Side-chain replacements in an antibody Fv modelled against a Fervidicola ferrireducens protein

A single methionine stood out among the small hydrophobic, polar and charged residues of the site examined here, a stretch of strands and loops on the copper amine oxidase-like N-terminal domain-containing protein of Fervidicola ferrireducens. All structures and effects on binding were computed, not measured, and may be mistaken.

Target sequence: MGSQSARVKGKNITLPVSPMIVNKRAMIPVRLAGEALGLDVKWDSKNRMLAVSRESVSAVLKLNSPFMVKSPGGWVDLGVGPALKGGILFVPANFFKEMGFNVRWDSKLKTIEIF

Starting Fv: VH: QVQLQQSDAELVKPGASVKISCKASGYFFRYLKLHWVKQKPEQGLEWIGYINQFSDKIKYNEKFKGKATLTADKSSSTAYMQLNSLTSEDSAVYFCKMDGPDYWGQGTTLTVSS VL: DIVMTQSQKFMSTSLGNRVSVTCKASQNINKALAWFQQKPGQSPKTLIYSASSRSSGVPDRFTGSGSGTDFTLTINNVQSEDLAEYFCQQYYKSPYTFGGGTKLEIK

Predicted starting complex, target first:
Amino acid sequence: MGSQSARVKGKNITLPVSPMIVNKRAMIPVRLAGEALGLDVKWDSKNRMLAVSRESVSAVLKLNSPFMVKSPGGWVDLGVGPALKGGILFVPANFFKEMGFNVRWDSKLKTIEIF
Amino acid sequence: QVQLQQSDAELVKPGASVKISCKASGYFFRYLKLHWVKQKPEQGLEWIGYINQFSDKIKYNEKFKGKATLTADKSSSTAYMQLNSLTSEDSAVYFCKMDGPDYWGQGTTLTVSS
Amino acid sequence: DIVMTQSQKFMSTSLGNRVSVTCKASQNINKALAWFQQKPGQSPKTLIYSASSRSSGVPDRFTGSGSGTDFTLTINNVQSEDLAEYFCQQYYKSPYTFGGGTKLEIK
């Protein structure tokens, strides 16, 4: 139980207490991590749609749906969709791979590193 | 496969303006960038700019600022490109392209002739 | 602006052969490169994104490679329907510039 941490561009980010991962994927606060990575993160609460972009790639995801529309790339199955818990919007860590970042587990620090 | 429908070909006089439309189908398309591309037979493809209907962000290739004005109607999922002060150099096929599944419109041929 | 150079304007080949179309960026664009196919009288179609990822529905005989400044589209086992013009485009930094195109002809 308890907090997880992530390292984004060399900065430590303390994750909120999160549920265990669906399909063994870590869930990352998309706004916190996205802003640290320079991503533009927009949430349409009415339609429950997440839109995330950087200059080279964009993505659109519906809450709780594992499918995203990526540009370039088209449809991608992330296996787990965005989740809203405690007012915080989470995405699976592999989302950041699709946005063009490296994602790895640092076994020494027991953290997810996104760079 | 065509999820982007562009307005019909245009024949116009120099100095006029024209407004080309691109209607996107599908719910996701309003959240993605919609790009405009110019193609002349001998000069290849040029990126004009994009508009994002959800964020209201517009970005122009500096080369087309003042020539092109990008707008959108969110209620109809239709993007527009207005081309001003037309000359023969503006005669081309103009494509819209959606960022998401990388669909292209069918193209709109513009002929500027006196 | 990032200049995208396709040094060969025309290429000729025979059915079943392998051809390679090259594209060079004037500066490092990492893997932010796409390849498009345009057949006569048609809109472009996306073949490859992220330098090496095939778009949905694109046959396996189309492969992309490269990173940084030098990129290659390879067409294995060329078919008659591959008669087209091929363009690269960088989407690393606006303006998102295209290469000049390479027309593939069948002898």
């Amino acid at each position: 139980m308890g907090s997880q941490s992530a390292r984004v561009k060399g900065k430590n980010i303390t994750l909120p207490v999160s549920p265990m991962i669906v399909n063994k994927r870590a869930m990352i606060p998309v706004r916190l991590a996205g802003e640290a990575l320079g991503l533009d993160v927009k949430w349409d609460s009415k339609n429950r749609m997440l839109a995330v972009s950087r200059e080279s790639v964009s993505a659109v995801l519906k809450l709780n749906s594992p499918f995203m529309v990526k540009s370039p790339g088209g449809w991608v199955d992330l296996g787990v969709g965005p989740a809203l818990k405690g007012g915080i919007l989470f995405v699976p860590a592999n989302f950041f791979k699709e946005m063009g970042f490296n994602v790895r587990w640092d076994s020494k620090l027991k953290t997810i590193e996104i760079f | 496969q065509v999820q982007l429908q562009q307005s019909d070909a245009e024949l116009v006089k120099p100095g006029a303006s024209v407004k080309i439309s691109c209607k996107a189908s599908g719910y996701f398309f309003r959240y993605l960038k919609l790009h405009w591309v110019k193609q002349k037979p001998e000069q290849g493809l040029e990126w004009i700019g994009y508009i994002n209907q959800f964020s209201d962000k517009i970005k122009y290739n500096e080369k087309f600022k003042g020539k092109a004005t990008l707008t959108a109607d969110k209620s109809s999922s239709t993007a527009y490109m207005q081309l001003n002060s037309l000359t023969s150099e503006d005669s081309a096929v103009y494509f819209c392209k959606m960022d998401g599944p990388d669909y292209w419109g069918q193209g709109t041929t513009l002929t500027v002739s006196s | 602006d990032i200049v995208m150079t396709q040094s060969q304007k025309f290429m000729s080949t025979s059915l079943g052969n392998r051809v390679s179309v090259t594209c060079k960026a004037s500066q490092n664009i990492n893997k932010a490169l796409a390849w498009f196919q345009q057949k006569p009288g048609q809109s472009p179609k996306t073949l490859i994104y992220s330098a090496s990822s095939r778009s949905s529905g694109v046959p396996d005989r189309f492969t992309g490679s490269g990173s940084g400044t030098d990129f290659t589209l390879t067409i294995n086992n060329v078919q008659s329907e591959d008669l087209a013009e091929y363009f690269c485009q960088q989407y690393y930094k606006s303006p998102y510039t295209f290469g000049g195109g390479t027309k593939l002809e069948i002898k």

Residues were numbered sequentially along each chain, not by an antibody scheme. In the starting model, heavy-chain CDR-H1 covered target Met49 and Val60, CDR-H2 lay by target Lys42, and CDR-H3 reached target Ser71. The light chain met the target loops containing Glu55 and Pro72. Each variant was built on and compared with the template, the best design at that point.

Tyrosine in place of light-chain Ser55, in CDR-L2, was predicted to be beneficial. The serine had made no lasting contact, whereas the tyrosine lay against target Gly73 and hydrogen-bonded to its backbone. Glycine leaves the main chain accessible, which probably suited the longer side chain. Although light-chain Ser94 lost a backbone hydrogen bond to target Glu55, this variant became the template.

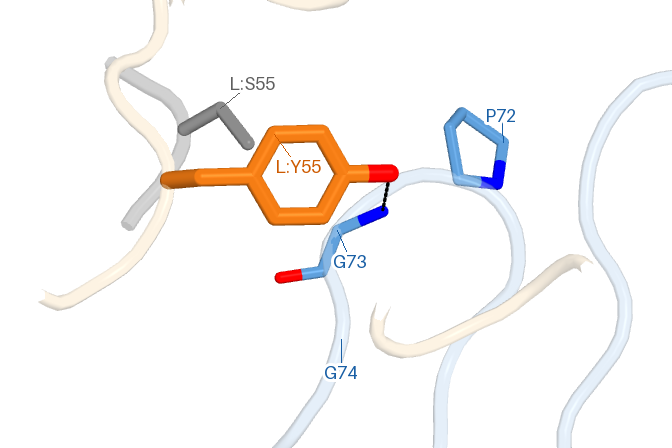
Tyrosine in place of light-chain Ser55 near target Pro72, Gly73 and Gly74, with the old side chain gray, the new one orange and target residues blue. Each close-up shows one of several predicted models, with close polar atoms joined by dashes; the text goes by what most predictions agree on, which may be fewer bonds.

With valine in place of heavy-chain Tyr31 (CDR-H1) and tryptophan in place of heavy-chain Pro101 (CDR-H3), predicted binding was greatly reduced. The tyrosine had hydrogen-bonded to target Asp44 and Asn47 while covering Met49 and Val60; the proline had only grazed the target. Valine lacks both the reach and the hydroxyl, but the complex could not be modelled reliably and the replacements could not be judged separately. Neither was kept.

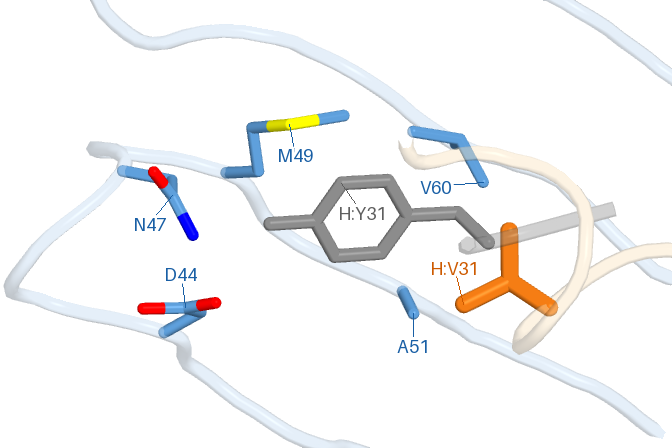
Valine in place of heavy-chain Tyr31, with target Asp44, Asn47, Met49, Ala51 and Val60.

A variant with glutamate in place of heavy-chain Tyr31, glycine in place of heavy-chain Ser55 (CDR-H2) and aspartate in place of light-chain Tyr55 ranked far worse. Again no dependable binding geometry emerged. Two contacting rings had been removed, along with a serine that brushed target Lys42, and a carboxylate would plausibly be unwelcome beside target Asp44. The template was unchanged.

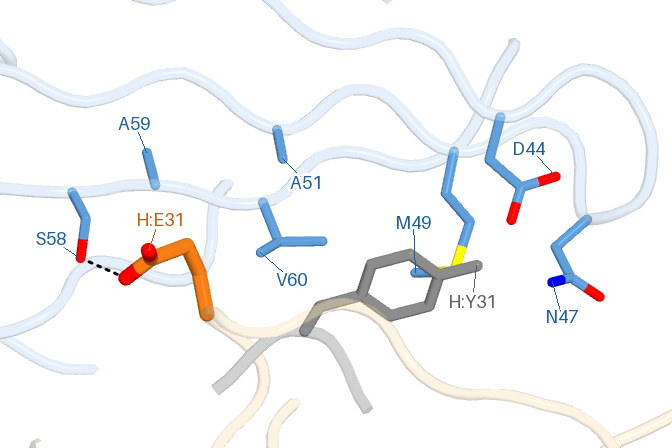
Glutamate in place of heavy-chain Tyr31, with target Asp44, Asn47, Met49 and Val60 among the neighbors.

Serine in place of heavy-chain Phe28 (CDR-H1), tryptophan in place of heavy-chain Tyr31 and arginine in place of heavy-chain Tyr103 (CDR-H3) were together predicted to be deleterious. The serine gave up the phenylalanine's contacts with target Met49, Val60, Val69 and Trp75. The tryptophan still met target Asp44 and Val60 but made neither of the tyrosine's hydrogen bonds, and position 103 stayed clear of the target. Either CDR-H1 loss may have contributed, and the variant was dropped.

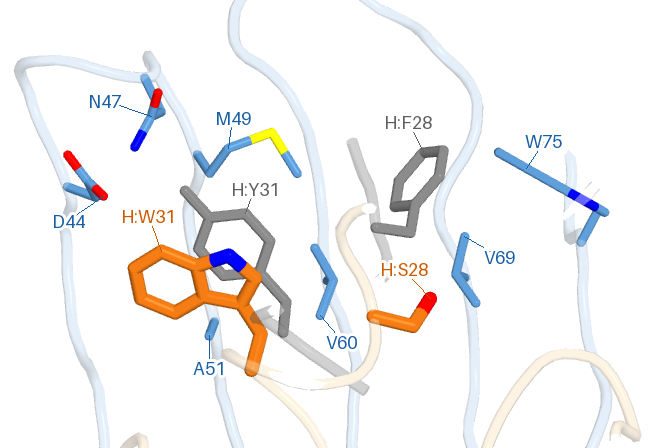
Tryptophan in place of heavy-chain Tyr31 and serine in place of heavy-chain Phe28, with target residues including Asp44, Met49, Val60 and Val69.

Isoleucine in place of heavy-chain Asn52, in CDR-H2, was superior by the score and was adopted. Neither side chain engaged the target consistently. Contact with target Ala51 passed from heavy-chain Phe54 to Tyr31, and CDR-H3 lost some contact with target Ser71, so the contacts offered no clear explanation.

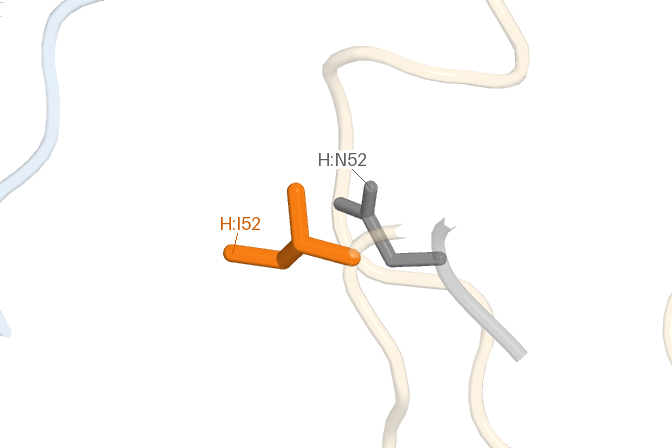
Isoleucine in place of heavy-chain Asn52, with no target residue close enough to draw.

The variant with glycine in place of heavy-chain Asp99 (CDR-H3) and tyrosine in place of light-chain Ala32 (CDR-L1) was predicted to bind better. The glycine surrendered the aspartate's contacts with target Ser71 and Pro72 but kept its main-chain hydrogen bond to Gly73. The tyrosine rested against target Ser56, which alanine had scarcely reached. Backbone hydrogen bonds also formed from heavy-chain Gly100 to target Ser71 and from light-chain Tyr91 to target Ser56, suggesting a closer fit to both loops. The pair entered the template.

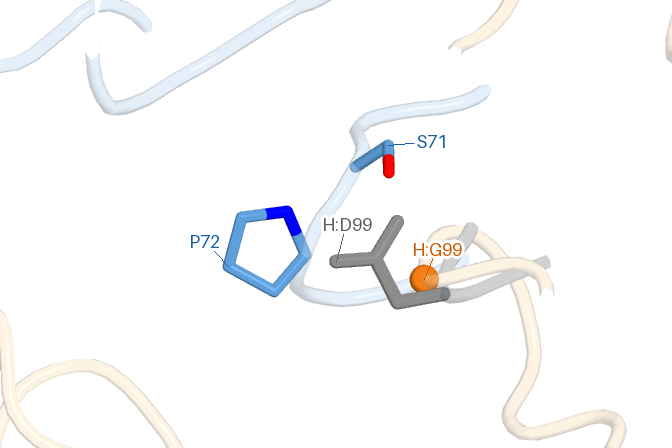
Glycine in place of heavy-chain Asp99, with target Ser71 and Pro72.

Phenylalanine in place of heavy-chain Leu32 (CDR-H1) with arginine in place of light-chain Tyr96 (CDR-L3) left predicted binding essentially unchanged. The phenylalanine added target Val69 to the leucine's contacts with Ser58, Ala59, Val60 and Ser71. The arginine, despite its complementary charge, kept only the bond to the backbone of target Glu55, losing the tyrosine's side-chain hydrogen bond and packing there. Gains and losses may have cancelled, and the template stood.

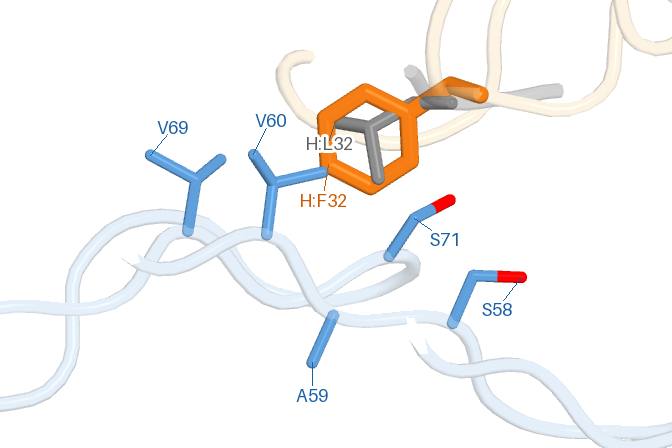
Phenylalanine in place of heavy-chain Leu32, with target Ser58, Ala59, Val60, Val69 and Ser71.

Tyrosine in place of heavy-chain Phe28 and alanine in place of light-chain Tyr55 were jointly predicted to be neutral. The new ring retained target Val69 and Trp75 and added Val60, while the alanine lost target Gly73. Either the effects offset each other or the light-chain tyrosine mattered little in this template. Neither replacement was retained.

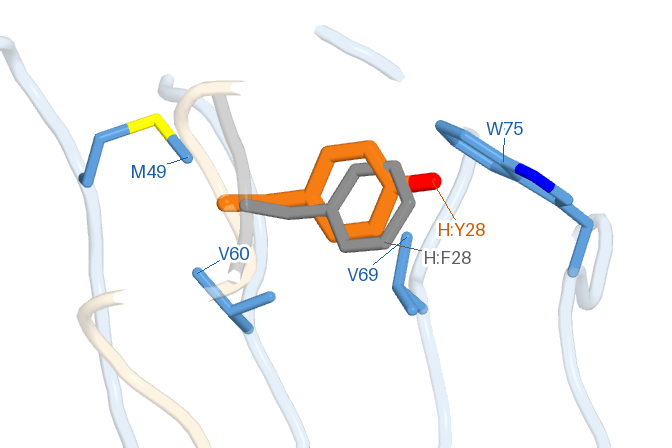
Tyrosine in place of heavy-chain Phe28, with target Met49, Val60, Val69 and Trp75.

Asparagine in place of heavy-chain Tyr31, combined with asparagine in place of light-chain Ser94 (CDR-L3), was far inferior by the score. Position 31 kept only target Val60, losing both hydrogen bonds and its cover of Asp44, Met49 and Ala51; position 94 lost its backbone bond to target Glu55. Heavy-chain Tyr27 picked up target Asn47, evidently without compensating. A short amide seemed unable to span the polar and hydrophobic surfaces as tyrosine had, and the variant was discarded.

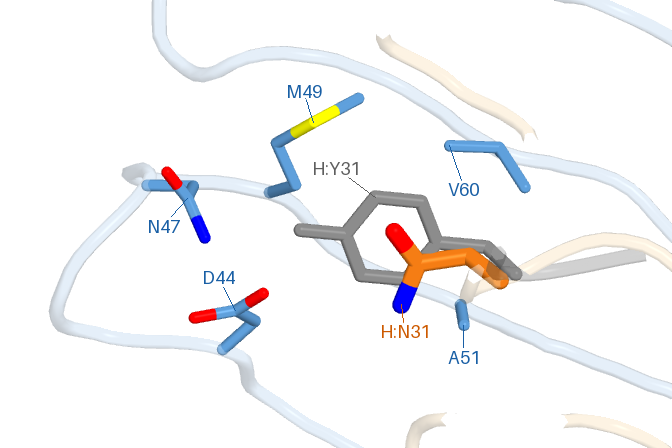
Asparagine in place of heavy-chain Tyr31, with target Asp44, Asn47, Met49, Ala51 and Val60.

Lysine in place of heavy-chain Arg30, in CDR-H1, ranked about level with the template. The arginine had skimmed target Asn47, and the lysine skimmed both Asn47 and Asp44. Exchanging one peripheral positive charge for another apparently altered little, and arginine stayed.

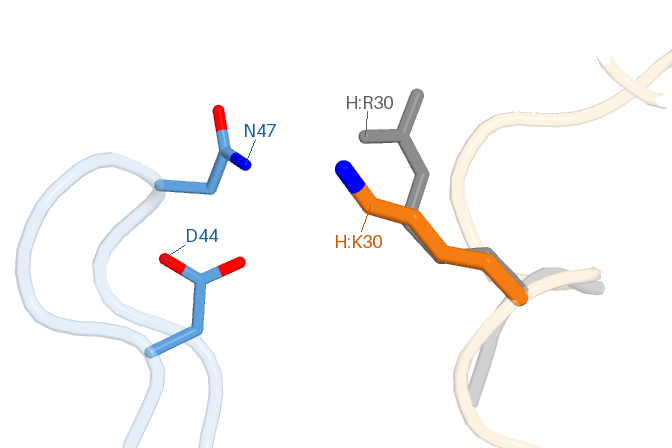
Lysine in place of heavy-chain Arg30, with target Asp44 and Asn47.

Predicted binding was improved by three heavy-chain replacements made together: phenylalanine in place of Leu32, phenylalanine in place of Ser55 and proline in place of Gly100. Phe32 again extended to target Val69. Where the serine had lacked a stable partner, Phe55 spread across target Asp40, Val41, Lys42, Ala51, Val52 and Ser53, and neighboring heavy-chain Phe54 gained a backbone hydrogen bond to target Lys42. The proline traded the glycine's backbone bonds to target Ser71 and Gly74 for packing against Val69, Lys70 and Ser71. Broader nonpolar coverage of the strands was a likely cause, though no replacement was isolated. All three were carried forward.

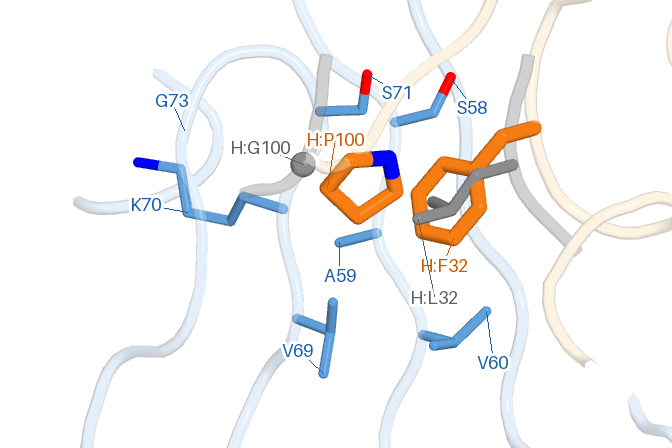
Phenylalanine in place of heavy-chain Leu32 and proline in place of heavy-chain Gly100, with target residues including Val60, Val69, Lys70 and Ser71.

Glutamate in place of heavy-chain Asp102, in CDR-H3, was predicted to be neutral. Neither acid held a contact with the target, so the extra methylene had little to act on. The template kept its aspartate.

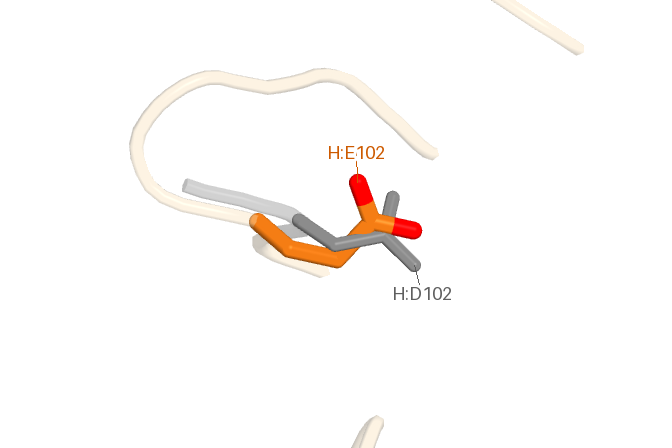
Glutamate in place of heavy-chain Asp102, with no target residue near enough to show.

Arginine in place of heavy-chain Lys33 (CDR-H1), glutamine in place of heavy-chain Ile52 and threonine in place of light-chain Tyr49 (framework) ranked neither better nor worse. The arginine preserved the lysine's bonds to the backbone of target Arg54 and Glu55 and added one to Ser53. The glutamine bonded to target Ser53 and Ser58, where isoleucine had hardly made contact, while the threonine kept target Pro72 but lost Gly73. The added hydrogen bonds brought no net gain, perhaps because they only replaced bonds to water, and the set was not adopted.

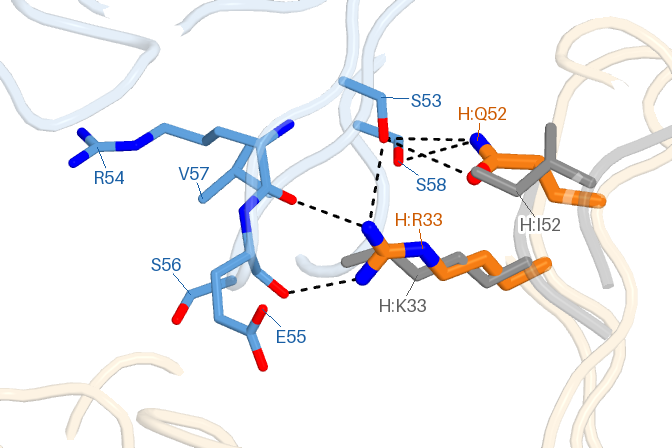
Arginine in place of heavy-chain Lys33 and glutamine in place of heavy-chain Ile52, with target Ser53 through Ser58.

A variant with lysine in place of heavy-chain Pro101 and glutamate in place of heavy-chain Asp102 was predicted to bind about as well as the template. Like the proline, the lysine only brushed target Gly73. This time the glutamate hydrogen-bonded to target Ser71 and met Pro72, but heavy-chain Pro100 exchanged its contacts with target Lys70 and Ser71 for a backbone bond to Gly73. The loop appeared to redistribute its contacts without profit, and the template remained.

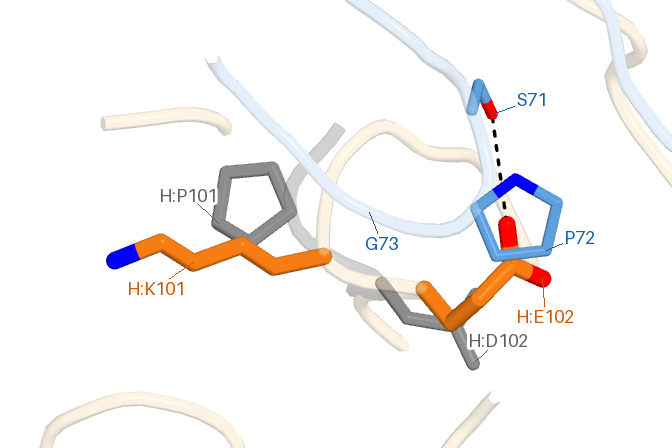
Glutamate in place of heavy-chain Asp102 and lysine in place of heavy-chain Pro101, with target Ser71, Pro72 and Gly73.

With aspartate in place of light-chain Tyr92, in CDR-L3, predicted binding was unchanged. Both residues lay at the fringe of target Glu55, presumably too loosely for the lost ring or the like charge to matter. The tyrosine was retained.

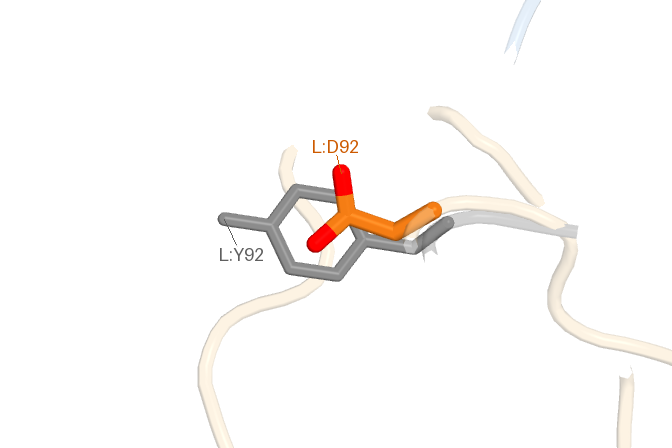
Aspartate in place of light-chain Tyr92, with no target residue within drawing distance.

Phenylalanine in place of heavy-chain Arg30 with lysine in place of light-chain Tyr91 (CDR-L3) was comparable to the template by the score. The salt bridge that the arginine by then formed with target Asp44 disappeared, as did the tyrosine's packing against target Ser56 and Pro72, while light-chain Ser94 gained a hydrogen bond to target Glu55. The lost contacts thus seemed dispensable, but the pair was not kept.

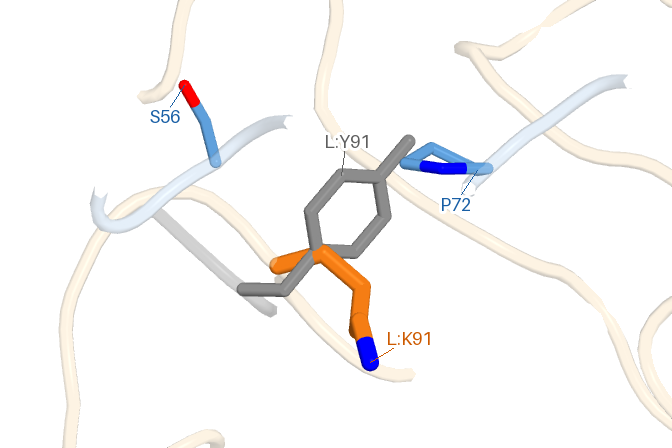
Lysine in place of light-chain Tyr91, with target Ser56 and Pro72.

Tyrosine in place of heavy-chain Phe28, lysine in place of heavy-chain Pro101 and aspartate in place of light-chain Tyr92 were collectively predicted to be neutral. The tyrosine held target Val69 but not Val60, and the other two positions remained marginal. Heavy-chain Pro100 again moved from target Lys70 and Ser71 to the Gly73 backbone. Each replacement had been tolerated before, and none was adopted.

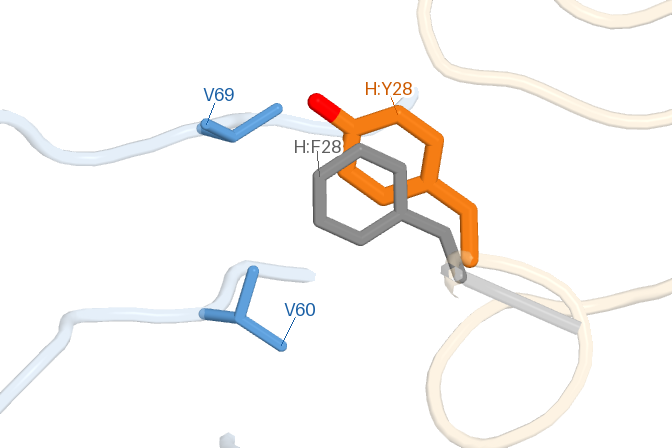
Tyrosine in place of heavy-chain Phe28, with target Val60 and Val69.

Serine in place of heavy-chain Phe55 and alanine in place of light-chain Tyr32, both returns to starting residues, were predicted to bind worse. The serine reached only target Lys42, and the alanine largely released target Ser56. Heavy-chain Phe54 also lost its backbone bond to target Lys42 and its contact with Ala51, and heavy-chain Tyr31 its bond to target Asn47. At least one of the two rings therefore appeared useful, and both stayed in the template.

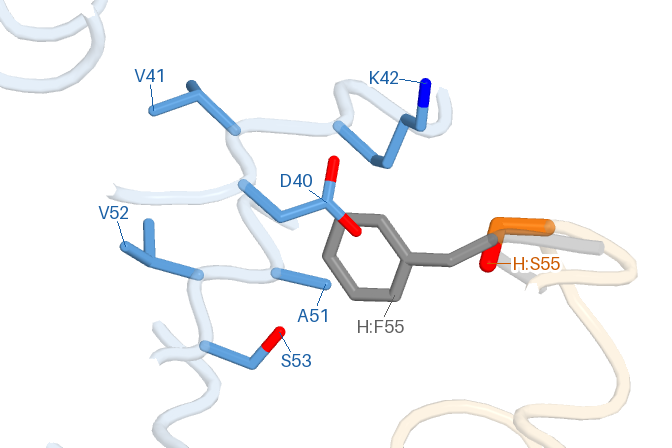
Serine in place of heavy-chain Phe55, with target Asp40, Val41, Lys42, Ala51, Val52 and Ser53.

The best design overall carried heavy-chain Phe32, Ile52, Phe55, Gly99 and Pro100 with light-chain Tyr32 and Tyr55. It ranked far better than the starting Fv, and its interface was modelled with confidence.

Final Fv: VH: QVQLQQSDAELVKPGASVKISCKASGYFFRYFKLHWVKQKPEQGLEWIGYIIQFFDKIKYNEKFKGKATLTADKSSSTAYMQLNSLTSEDSAVYFCKMGPPDYWGQGTTLTVSS VL: DIVMTQSQKFMSTSLGNRVSVTCKASQNINKYLAWFQQKPGQSPKTLIYSASSRYSGVPDRFTGSGSGTDFTLTINNVQSEDLAEYFCQQYYKSPYTFGGGTKLEIK

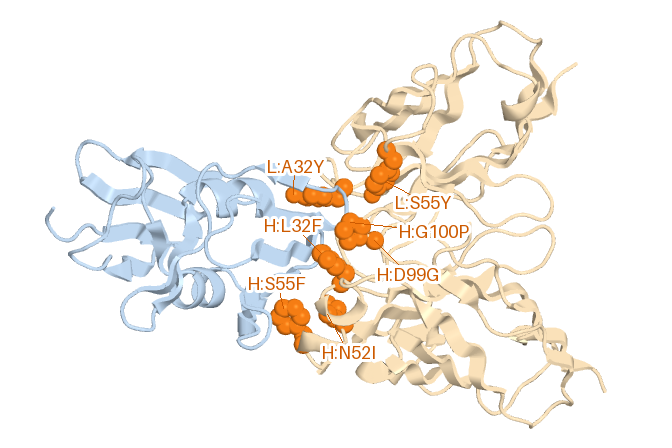
The whole final complex, with the target pale blue, the Fv pale orange and side chains that differ from the start as orange spheres.

The predictions favored aromatic cover of the target's strands. The clearest preference was for tyrosine at heavy-chain position 31, its ring over target Met49, Ala51 and Val60 and its hydrogen bonds reaching Asp44 and Asn47. Every variant lacking it fared worse, though each carried other replacements. The favored design also placed heavy-chain Phe54 and Phe55 around target Lys42 and Ala51, heavy-chain Phe32 over target Val60 and Val69, and a ring at heavy-chain position 28, where phenylalanine and tyrosine both served. Compact heavy-chain Gly99 and Pro100 suited the region around target Ser71, and light-chain tyrosines lined the loops at target Glu55, Ser56 and Pro72. Heavy-chain Ile52 and light-chain Tyr55 each helped when introduced, though neither was a main contact in the final model.

Around this core, heavy-chain Lys33 bonded to the target backbone, and heavy-chain Arg30, Lys57 and Lys59 paired with target Asp44, Asp40 and Glu55, respectively. Rearranging peripheral charges or adding hydrogen bonds there brought no predicted gain. The predictions argued chiefly against replacing heavy-chain Tyr31, even with tryptophan, and against variants that traded the rings at heavy-chain positions 28 and 55 or light-chain position 32 for small side chains.